# Designing a nanobody against a MoaD/ThiS family protein

The target is a MoaD/ThiS family protein from Winogradskyella, a member of a family of small, ubiquitin-like sulfur carriers. The site spans a strand face, the start of a helix and the loop at the C-terminus.

Target sequence: MAVIKYYGAIAEAVKCSEEQMAVADLNISDCMALLKEKYNLHALEVSIALNQNLVEMDSTIKLTDSDEIALLPPFAGG

The starting binder is a 125-residue nanobody (VHH) that the prediction cannot place reliably on the target.

Starting sequence: DVQLVESGGGLVNPGGSLRLSCAASGRTISDDIVGWFRQAPGKEREFVVAIIGEDYTVDAVSLEGRFTISRDNAKNTVYLQINSLRPEDTAVYYCASQENDPGDIGLGAEDFPYWGQGTLVTVSS

Backbone model:
Amino acid sequence: MAVIKYYGAIAEAVKCSEEQMAVADLNISDCMALLKEKYNLHALEVSIALNQNLVEMDSTIKLTDSDEIALLPPFAGG
Amino acid sequence: DVQLVESGGGLVNPGGSLRLSCAASGRTISDDIVGWFRQAPGKEREFVVAIIGEDYTVDAVSLEGRFTISRDNAKNTVYLQINSLRPEDTAVYYCASQENDPGDIGLGAEDFPYWGQGTLVTVSS
């Protein structure tokens, strides 16, 4: 199972800092849609890293069970 | 008062490596979000890499993993290891920090209230 890490306000909303998730046949966009629905994150701005590299939320990169995904504070600057 | 002082910049050949240091005074930055940014001549300041939370690091995908941030809390210092240097890496490199307040953090340059004065890295062409 892939590892999902949560940071900042996202970790507070999810009420944990880390979990494992089955990601077979999912891409980044699929995974984000599932997590946003599961934890009702639609109002939060989120940046995403795959294996410590920033990726776009609508990315179609396929996930594997060896992957690490981080939901991070947004890069939209003040 | 927070001061961040970068050091370690200089002239290097392509393919070389440098380690930059960011020493902090005025506050302990061990819990801060710390980032490295750079500004090439005639360009806007851009994000390079950050350390978030305890040990999580994230870098810009365009840098191909050549930039590694680390933290030495005993010395109140953050480092940037730059490998496989290319002429396009020539820039002034800035260390920046922000308090790790979960409801009030971001990774844009405007989200960091504390900045060093920069250290110049020049990669010969």

Numbering runs sequentially along each chain and follows no antibody scheme. Every structure and outcome here is computed, and none is measured. Each variant is built on the current lead, the best design so far, and compared with it. Changes are always to the binder.

## 1. Ile105Trp

Ile105 lies in CDR3 and, without a settled pose, has no known contacts. The variant's predicted affinity is higher than the starting design's, so it becomes the current lead.

Trp105 rests against the target's Tyr7, Gly8 and Pro73. Its broad indole probably suits this patch, where glycine leaves room between two rings.

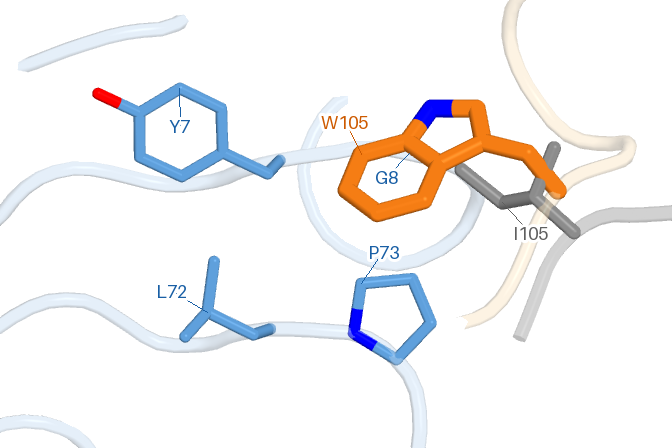
Ile105Trp beside target Tyr7, Gly8, Leu72 and Pro73, with the old side chain gray, the new one orange and target residues blue. Throughout, dashed lines are the polar contacts of just the one model drawn; a bond that most other predictions lack is treated as absent in the text.

## 2. Ile52Leu + Tyr56Phe + Gly106His + Leu107Val

In CDR2, Ile52 and Tyr56 meet target Tyr7, with Tyr56 also covering Gln52 and Ala70. In CDR3, Gly106 grazes Pro73 and Pro74, while Leu107 lies against Leu72 and Phe75 and hydrogen-bonds to Pro74, backbone to backbone. Together, the changes greatly weaken predicted binding.

No reliable pose remains. Three substitutions look conservative, but both loops are altered and none can be blamed individually.

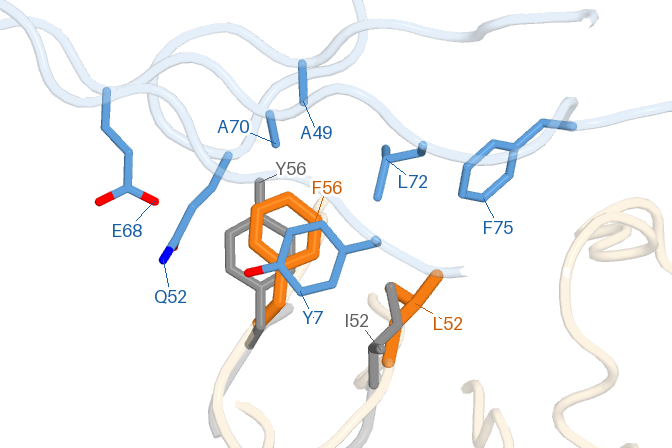
Tyr56Phe and Ile52Leu near target Tyr7, Gln52 and Ala70.

## 3. Gly103Tyr

The backbone of Gly103, in CDR3, hydrogen-bonds to Glu12 on the target's helix. The change makes for a worse predicted binder.

Tyr103 holds no consistent contact. With its present neighbours, the loop may be unable to fit a ring while keeping that bond.

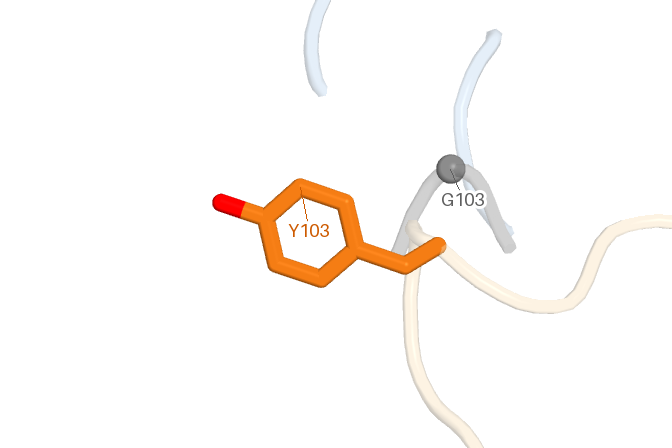
Gly103Tyr, with the old binder overlaid on the new pose and no target residue near enough to draw.

## 4. Thr57Ser

Thr57, in CDR2, hydrogen-bonds to target Gln52 through both backbone and side chain. Computationally, the variant binds comparably to the current lead, which stays in place.

Ser57 keeps these bonds, suggesting that threonine's methyl group adds little.

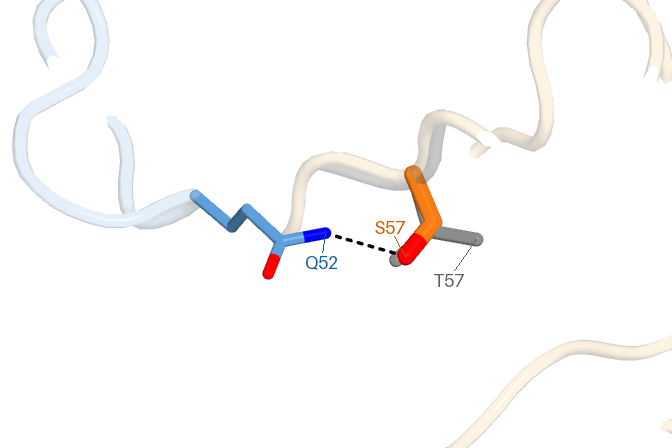
Thr57Ser next to target Gln52.

## 5. Pro102Tyr

Pro102, in CDR3, only brushes target Glu12. The variant's modelled affinity is lower than the current lead's.

Tyr102 finds no lasting partner. The contacts say little about why, though proline may help shape this version of the loop.

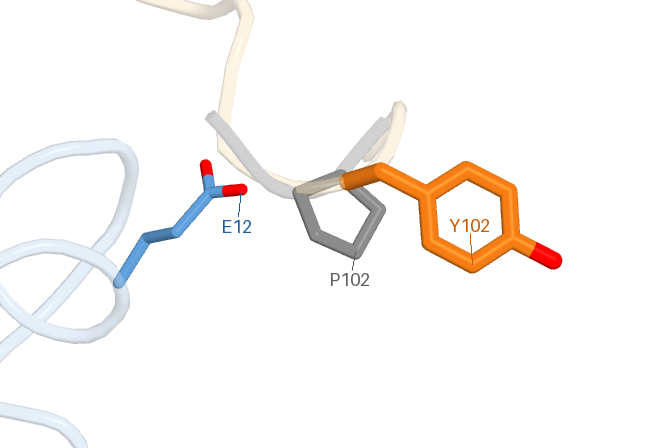
Pro102Tyr near target Glu12.

## 6. Val58His + Gly103Thr + Trp105Ala + Leu107Ile

Val58, in CDR2, sits against target Leu54 and Leu72. Gly103 bonds to Glu12, Trp105 covers Tyr7, Gly8 and Pro73, and Leu107 meets Leu72, Pro74 and Phe75. These changes sharply weaken computed binding.

The complex loses its defined pose. Removing the indole and putting polar histidine against leucines are both plausible causes, but neither is isolated.

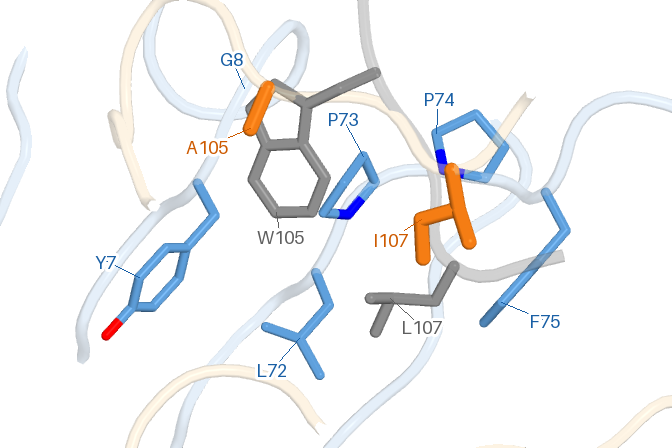
Leu107Ile and Trp105Ala near target Tyr7, Pro73 and Phe75.

## 7. Tyr56Lys + Asp59Ala + Gly103Asn + Glu110Leu

Tyr56 covers target Tyr7, Gln52 and Ala70, and Asp59, also in CDR2, pairs its backbone with those of Gln52 and Leu54. In CDR3, Gly103 bonds to Glu12 and Glu110 leans on Gly77. The set makes for a far worse predicted binder.

Its placement is too uncertain to read contacts from. Replacing a packed ring with a flexible, charged chain is one possible cause.

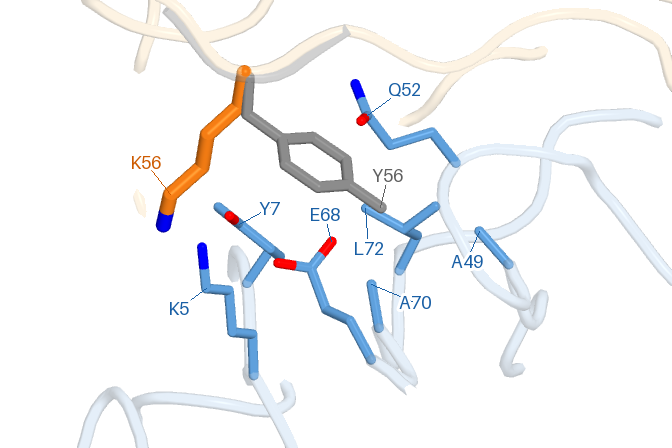
Tyr56Lys overlaid on the earlier pose, near target Tyr7, Glu68 and Ala70.

## 8. Tyr56Leu + Thr57Val + Gly106Ser + Leu107Lys

Tyr56 and Thr57 share target Gln52, Gly106 skims Pro73 and Pro74, and Leu107 engages Leu72, Pro74 and Phe75. Computationally, the variant binds less favorably than the current lead.

Leu56 retains only Tyr7, and Val57 loses the hydrogen bonds to Gln52. Ser106 and Lys107 make only glancing contacts, around Glu45, Pro73 and Pro74. Binder Ala50 gains Phe75 and binder Pro102 gains Gly8 and Ala9, apparently too little to compensate.

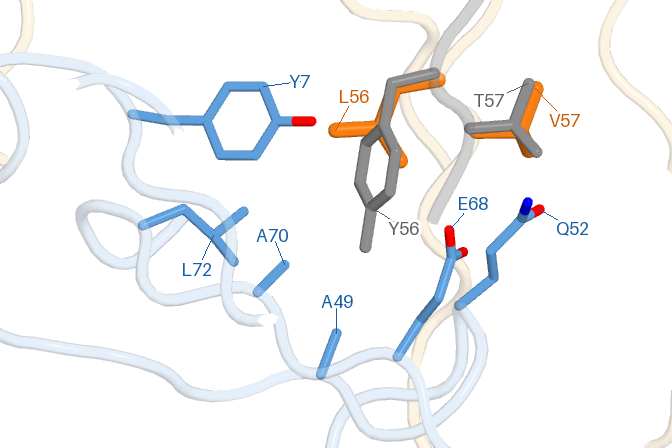
Tyr56Leu and Thr57Val near target Tyr7, Gln52 and Ala70.

## 9. Tyr56Phe + Gly103Tyr + Trp105Phe + Leu107Phe

Tyr56 and Trp105 both touch target Tyr7, Gly103 bonds to Glu12, and Leu107 lies against Leu72 and Phe75. The variant's predicted affinity is far lower than the current lead's.

No dependable pose emerges. Gly103Tyr is already unfavorable alone, and aromatic character by itself seems insufficient to hold this interface.

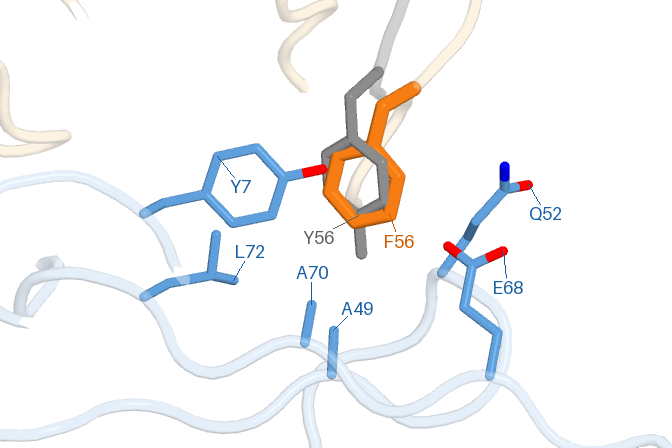
Tyr56Phe near target Tyr7, Gln52 and Leu72.

## 10. Gly108Arg

Gly108, in CDR3, skims the target's tail from Pro74 to Gly77. The change strengthens predicted binding, and the variant becomes the current lead.

Arg108 forms a salt bridge with target Glu45, lies along Pro74 and Phe75, and makes a backbone hydrogen bond with Pro74. Binder Asp59 also gains a hydrogen bond to Asn53. Arginine probably fits because its long stem covers nonpolar rings while its charged tip reaches the acid.

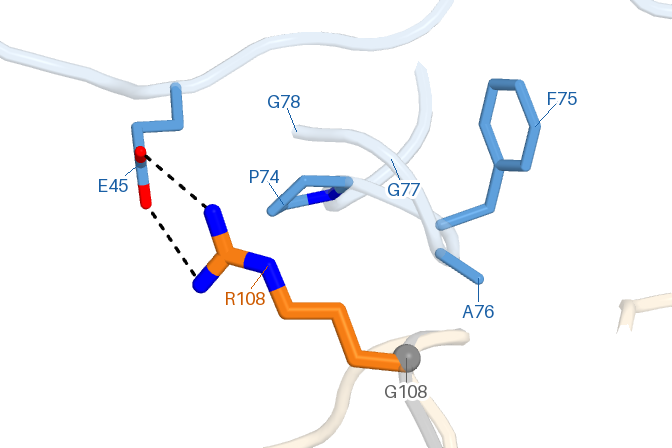
Gly108Arg beside target Glu45, Pro74 and Phe75.

## 11. Tyr56Phe + Thr57Ser + Trp105Phe + Arg108Leu

Tyr56 and Thr57 meet target Gln52, Trp105 covers Tyr7, Gly8 and Pro73, and Arg108 pairs with Glu45. The combination makes for a much worse binder in the model.

The pose becomes unreliable. Thr57Ser is neutral alone, so suspicion falls on the altered rings and on leucine's inability to form the salt bridge.

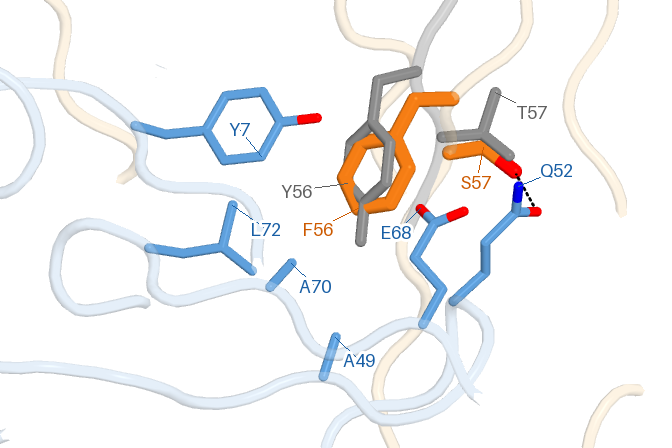
Tyr56Phe and Thr57Ser near target Tyr7, Gln52 and Ala70.

## 12. Tyr56Phe + Leu107Phe

Tyr56 rests on target Tyr7, Gln52 and Ala70, while Leu107 touches Phe75 and bonds to Pro74's backbone. Computationally, the variant binds far less favorably than the current lead.

Like every variant carrying Phe56, it has no settled pose. The tyrosine hydroxyl may matter, although Tyr56Phe is never tested alone.

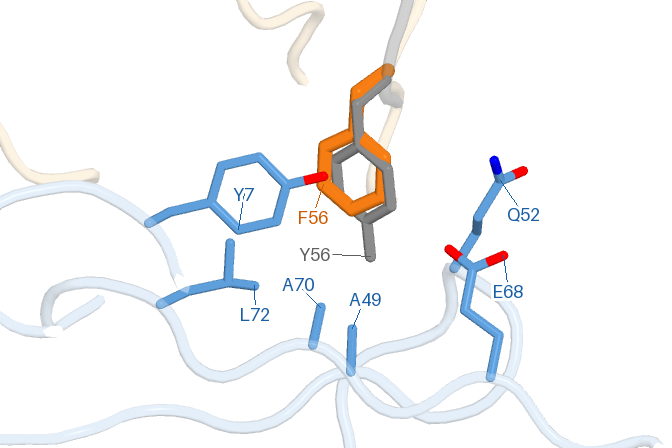
Tyr56Phe among target Tyr7, Glu68 and Ala70.

## 13. Gly53Asp + Asp59Ser

In CDR2, Gly53 has no persistent contact, while Asp59 pairs with the backbone of target Gln52 and Leu54 and hydrogen-bonds to Asn53. The variant's predicted affinity is higher, making it the current lead.

Asp53 brushes target Tyr7. Ser59 keeps the backbone pairing but drops the bond to Asn53. These contacts do not explain the gain, and neither change can take sole credit.

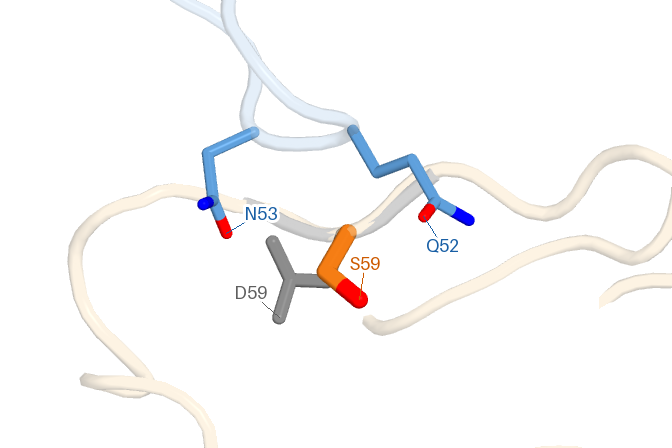
Asp59Ser beside target Gln52 and Asn53.

## 14. Pro102Tyr + Trp105His

Pro102 grazes target Glu12, and Trp105 lies over Tyr7, Gly8 and Pro73. The pair greatly weakens modelled binding.

Tyr102 reaches Gly8, but His105 makes no stable contact and Arg108 loses Pro74, despite some new packing around Pro73 and Phe75. The smaller, more polar imidazole probably cannot replace the indole, though Pro102Tyr also carries a cost alone.

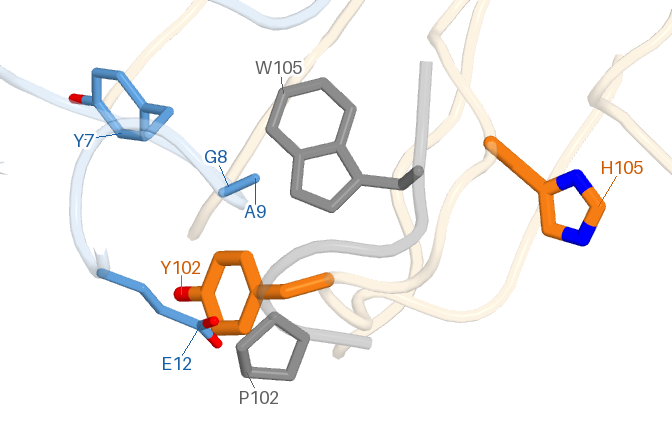
Trp105His and Pro102Tyr near target Tyr7, Gly8 and Glu12, with the old binder overlaid on the new pose.

## 15. Leu107Tyr

Leu107 sits against target Phe75 and bonds to the backbone of Pro74. The change makes for a worse predicted binder.

Tyr107 keeps both and adds Leu72 and Pro73, and new contacts form elsewhere with Phe75 and Ala9. However, binder Trp105 loses Tyr7, Val58 loses Leu72 and Val61 loses Asn53. The larger ring seems to gain its packing at the expense of other binder residues.

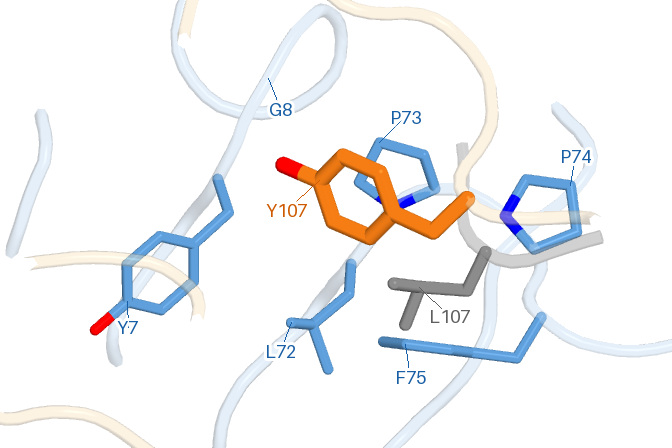
Leu107Tyr among target Leu72, Pro73, Pro74 and Phe75.

## 16. Tyr56Lys

Tyr56 spans target Tyr7, Gln52 and Ala70. Computationally, the variant binds much less favorably than the current lead.

Lys56 merely grazes Tyr7 and Glu68, forming no salt bridge, and binder Thr57 loses its backbone bond to Gln52. A broad ring probably both covers the strand face and steadies the adjoining backbone.

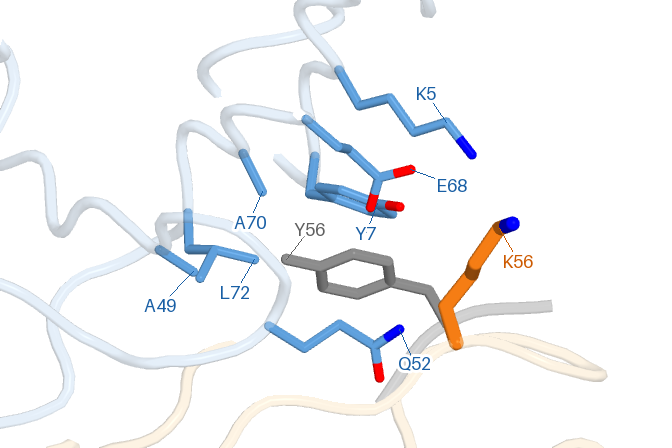
Tyr56Lys near target Tyr7, Gln52 and Glu68.

## 17. Thr57Ser + Pro102Tyr + Gly103Tyr + Ala109Leu

Thr57 bonds to target Gln52. In CDR3, Pro102 lightly touches Glu12, Gly103 skims Gly8, Ala9 and Glu12, and Ala109 brushes Ala76. The variant's computed affinity is higher, and it becomes the current lead.

Tyr103 nestles against Gly8, Ala11 and Glu12 and makes a backbone bond with Ala9. Tyr102 grazes Gly8, Leu109 presses on Ala76, and Ser57 keeps its bonds. In the framework, Phe47 gains Phe75 and Ala76, and Val61 shifts from Asn53 to Leu54. Arg108 loses its backbone bond to Pro74.

Each tyrosine is unfavorable alone in an earlier lead. They may reshape the loop together, or depend on Leu109 or the changes adopted since.

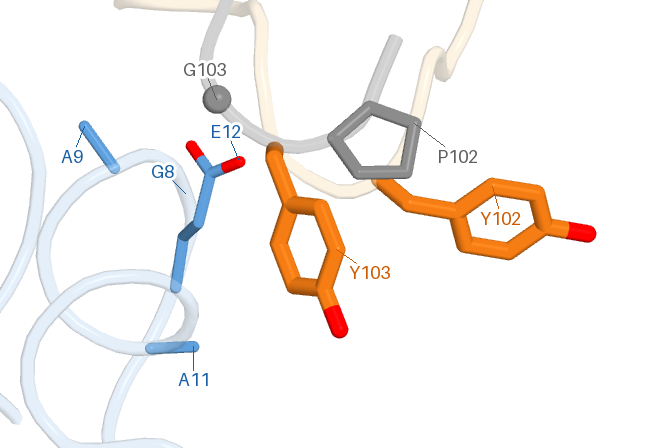
Gly103Tyr and Pro102Tyr beside target Gly8, Ala9, Ala11 and Glu12.

## 18. Tyr56Trp

Tyr56 still covers target Tyr7, Gln52 and Ala70. The change leaves predicted binding about as it is, and is not carried forward.

Trp56 extends to Lys5, Glu68 and Leu72 and hydrogen-bonds to Glu68, while binder Ser57 loses its side-chain bond to Gln52. Gains and losses may cancel. Tyrosine and tryptophan both offer a ring with a hydrogen-bond donor, which phenylalanine lacks.

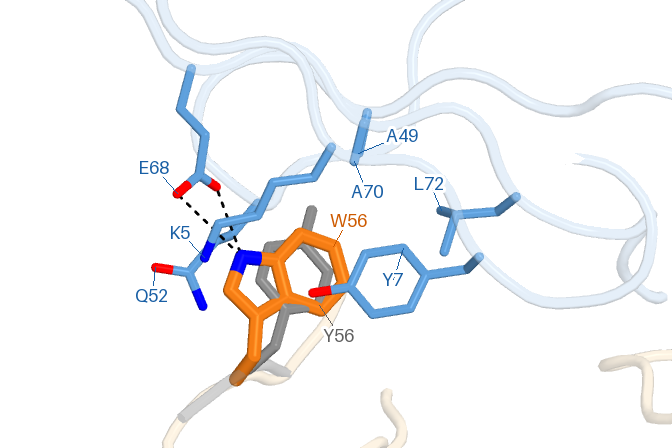
Tyr56Trp among target Lys5, Tyr7, Gln52 and Glu68.

## 19. Ile52Thr + Asp53Asn + Ser59Lys + Arg108Lys

Ile52 rests on target Tyr7 and Asp53 brushes it. Ser59 pairs with the backbone of Gln52 and Leu54, and Arg108 engages Glu45, Pro74 and Phe75. The set makes for a worse predicted binder.

Lys108 preserves arginine's contacts, and Lys59 keeps the pairing and adds target Asn53. Binder Tyr56 gains Leu72, but Thr52 and Asn53 let go of Tyr7, and Phe47 loses its backbone bond to Ala76. Those losses plausibly account for the decline.

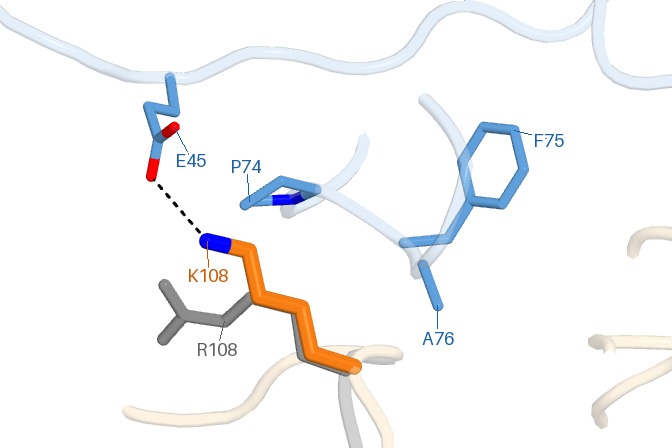
Arg108Lys beside target Glu45, Pro74 and Phe75.

## The final design and what the target favors

The best design overall is variant 17, carrying Gly53Asp + Thr57Ser + Asp59Ser + Pro102Tyr + Gly103Tyr + Ile105Trp + Gly108Arg + Ala109Leu. It has a confidently modelled interface and is predicted to bind far better than the start.

Final sequence: DVQLVESGGGLVNPGGSLRLSCAASGRTISDDIVGWFRQAPGKEREFVVAIIDEDYSVSAVSLEGRFTISRDNAKNTVYLQINSLRPEDTAVYYCASQENDYYDWGLRLEDFPYWGQGTLVTVSS

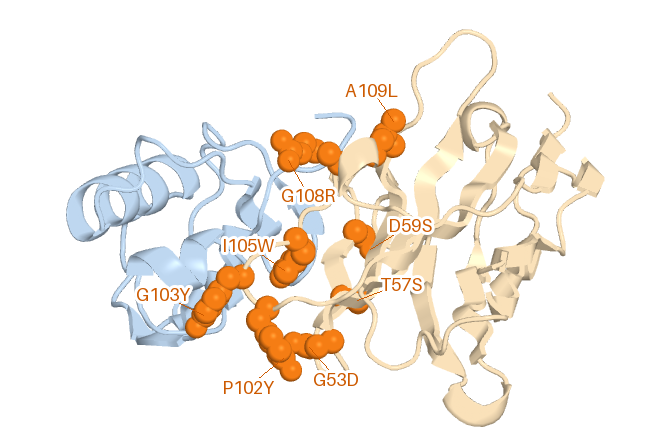
The final complex, with the target pale blue, the binder pale orange and side chains that differ from the start as orange spheres.

On the target's strand face, the predictions favor tyrosine or tryptophan at binder position 56 and a small hydroxyl residue at 57 for Gln52. Position 59 pairs through its backbone and appears more tolerant. Nonpolar Ile52 covers target Tyr7, while Phe47, Val58 and Val61 gather around Leu54.

In CDR3, they favor tryptophan at 105 over target Tyr7, Gly8 and Pro73, leucine at 107 against Phe75, and a long, positive side chain at 108 for Glu45, with arginine best supported. Tyr103 at the helix and Leu109 at Ala76 are favored only as part of a combination.

The predictions argue against lysine at 56, tyrosine at 107, and a lone tyrosine at 102 or 103. With less certainty, since these appear only alongside other changes, they also disfavor phenylalanine at 56 and smaller side chains at 105.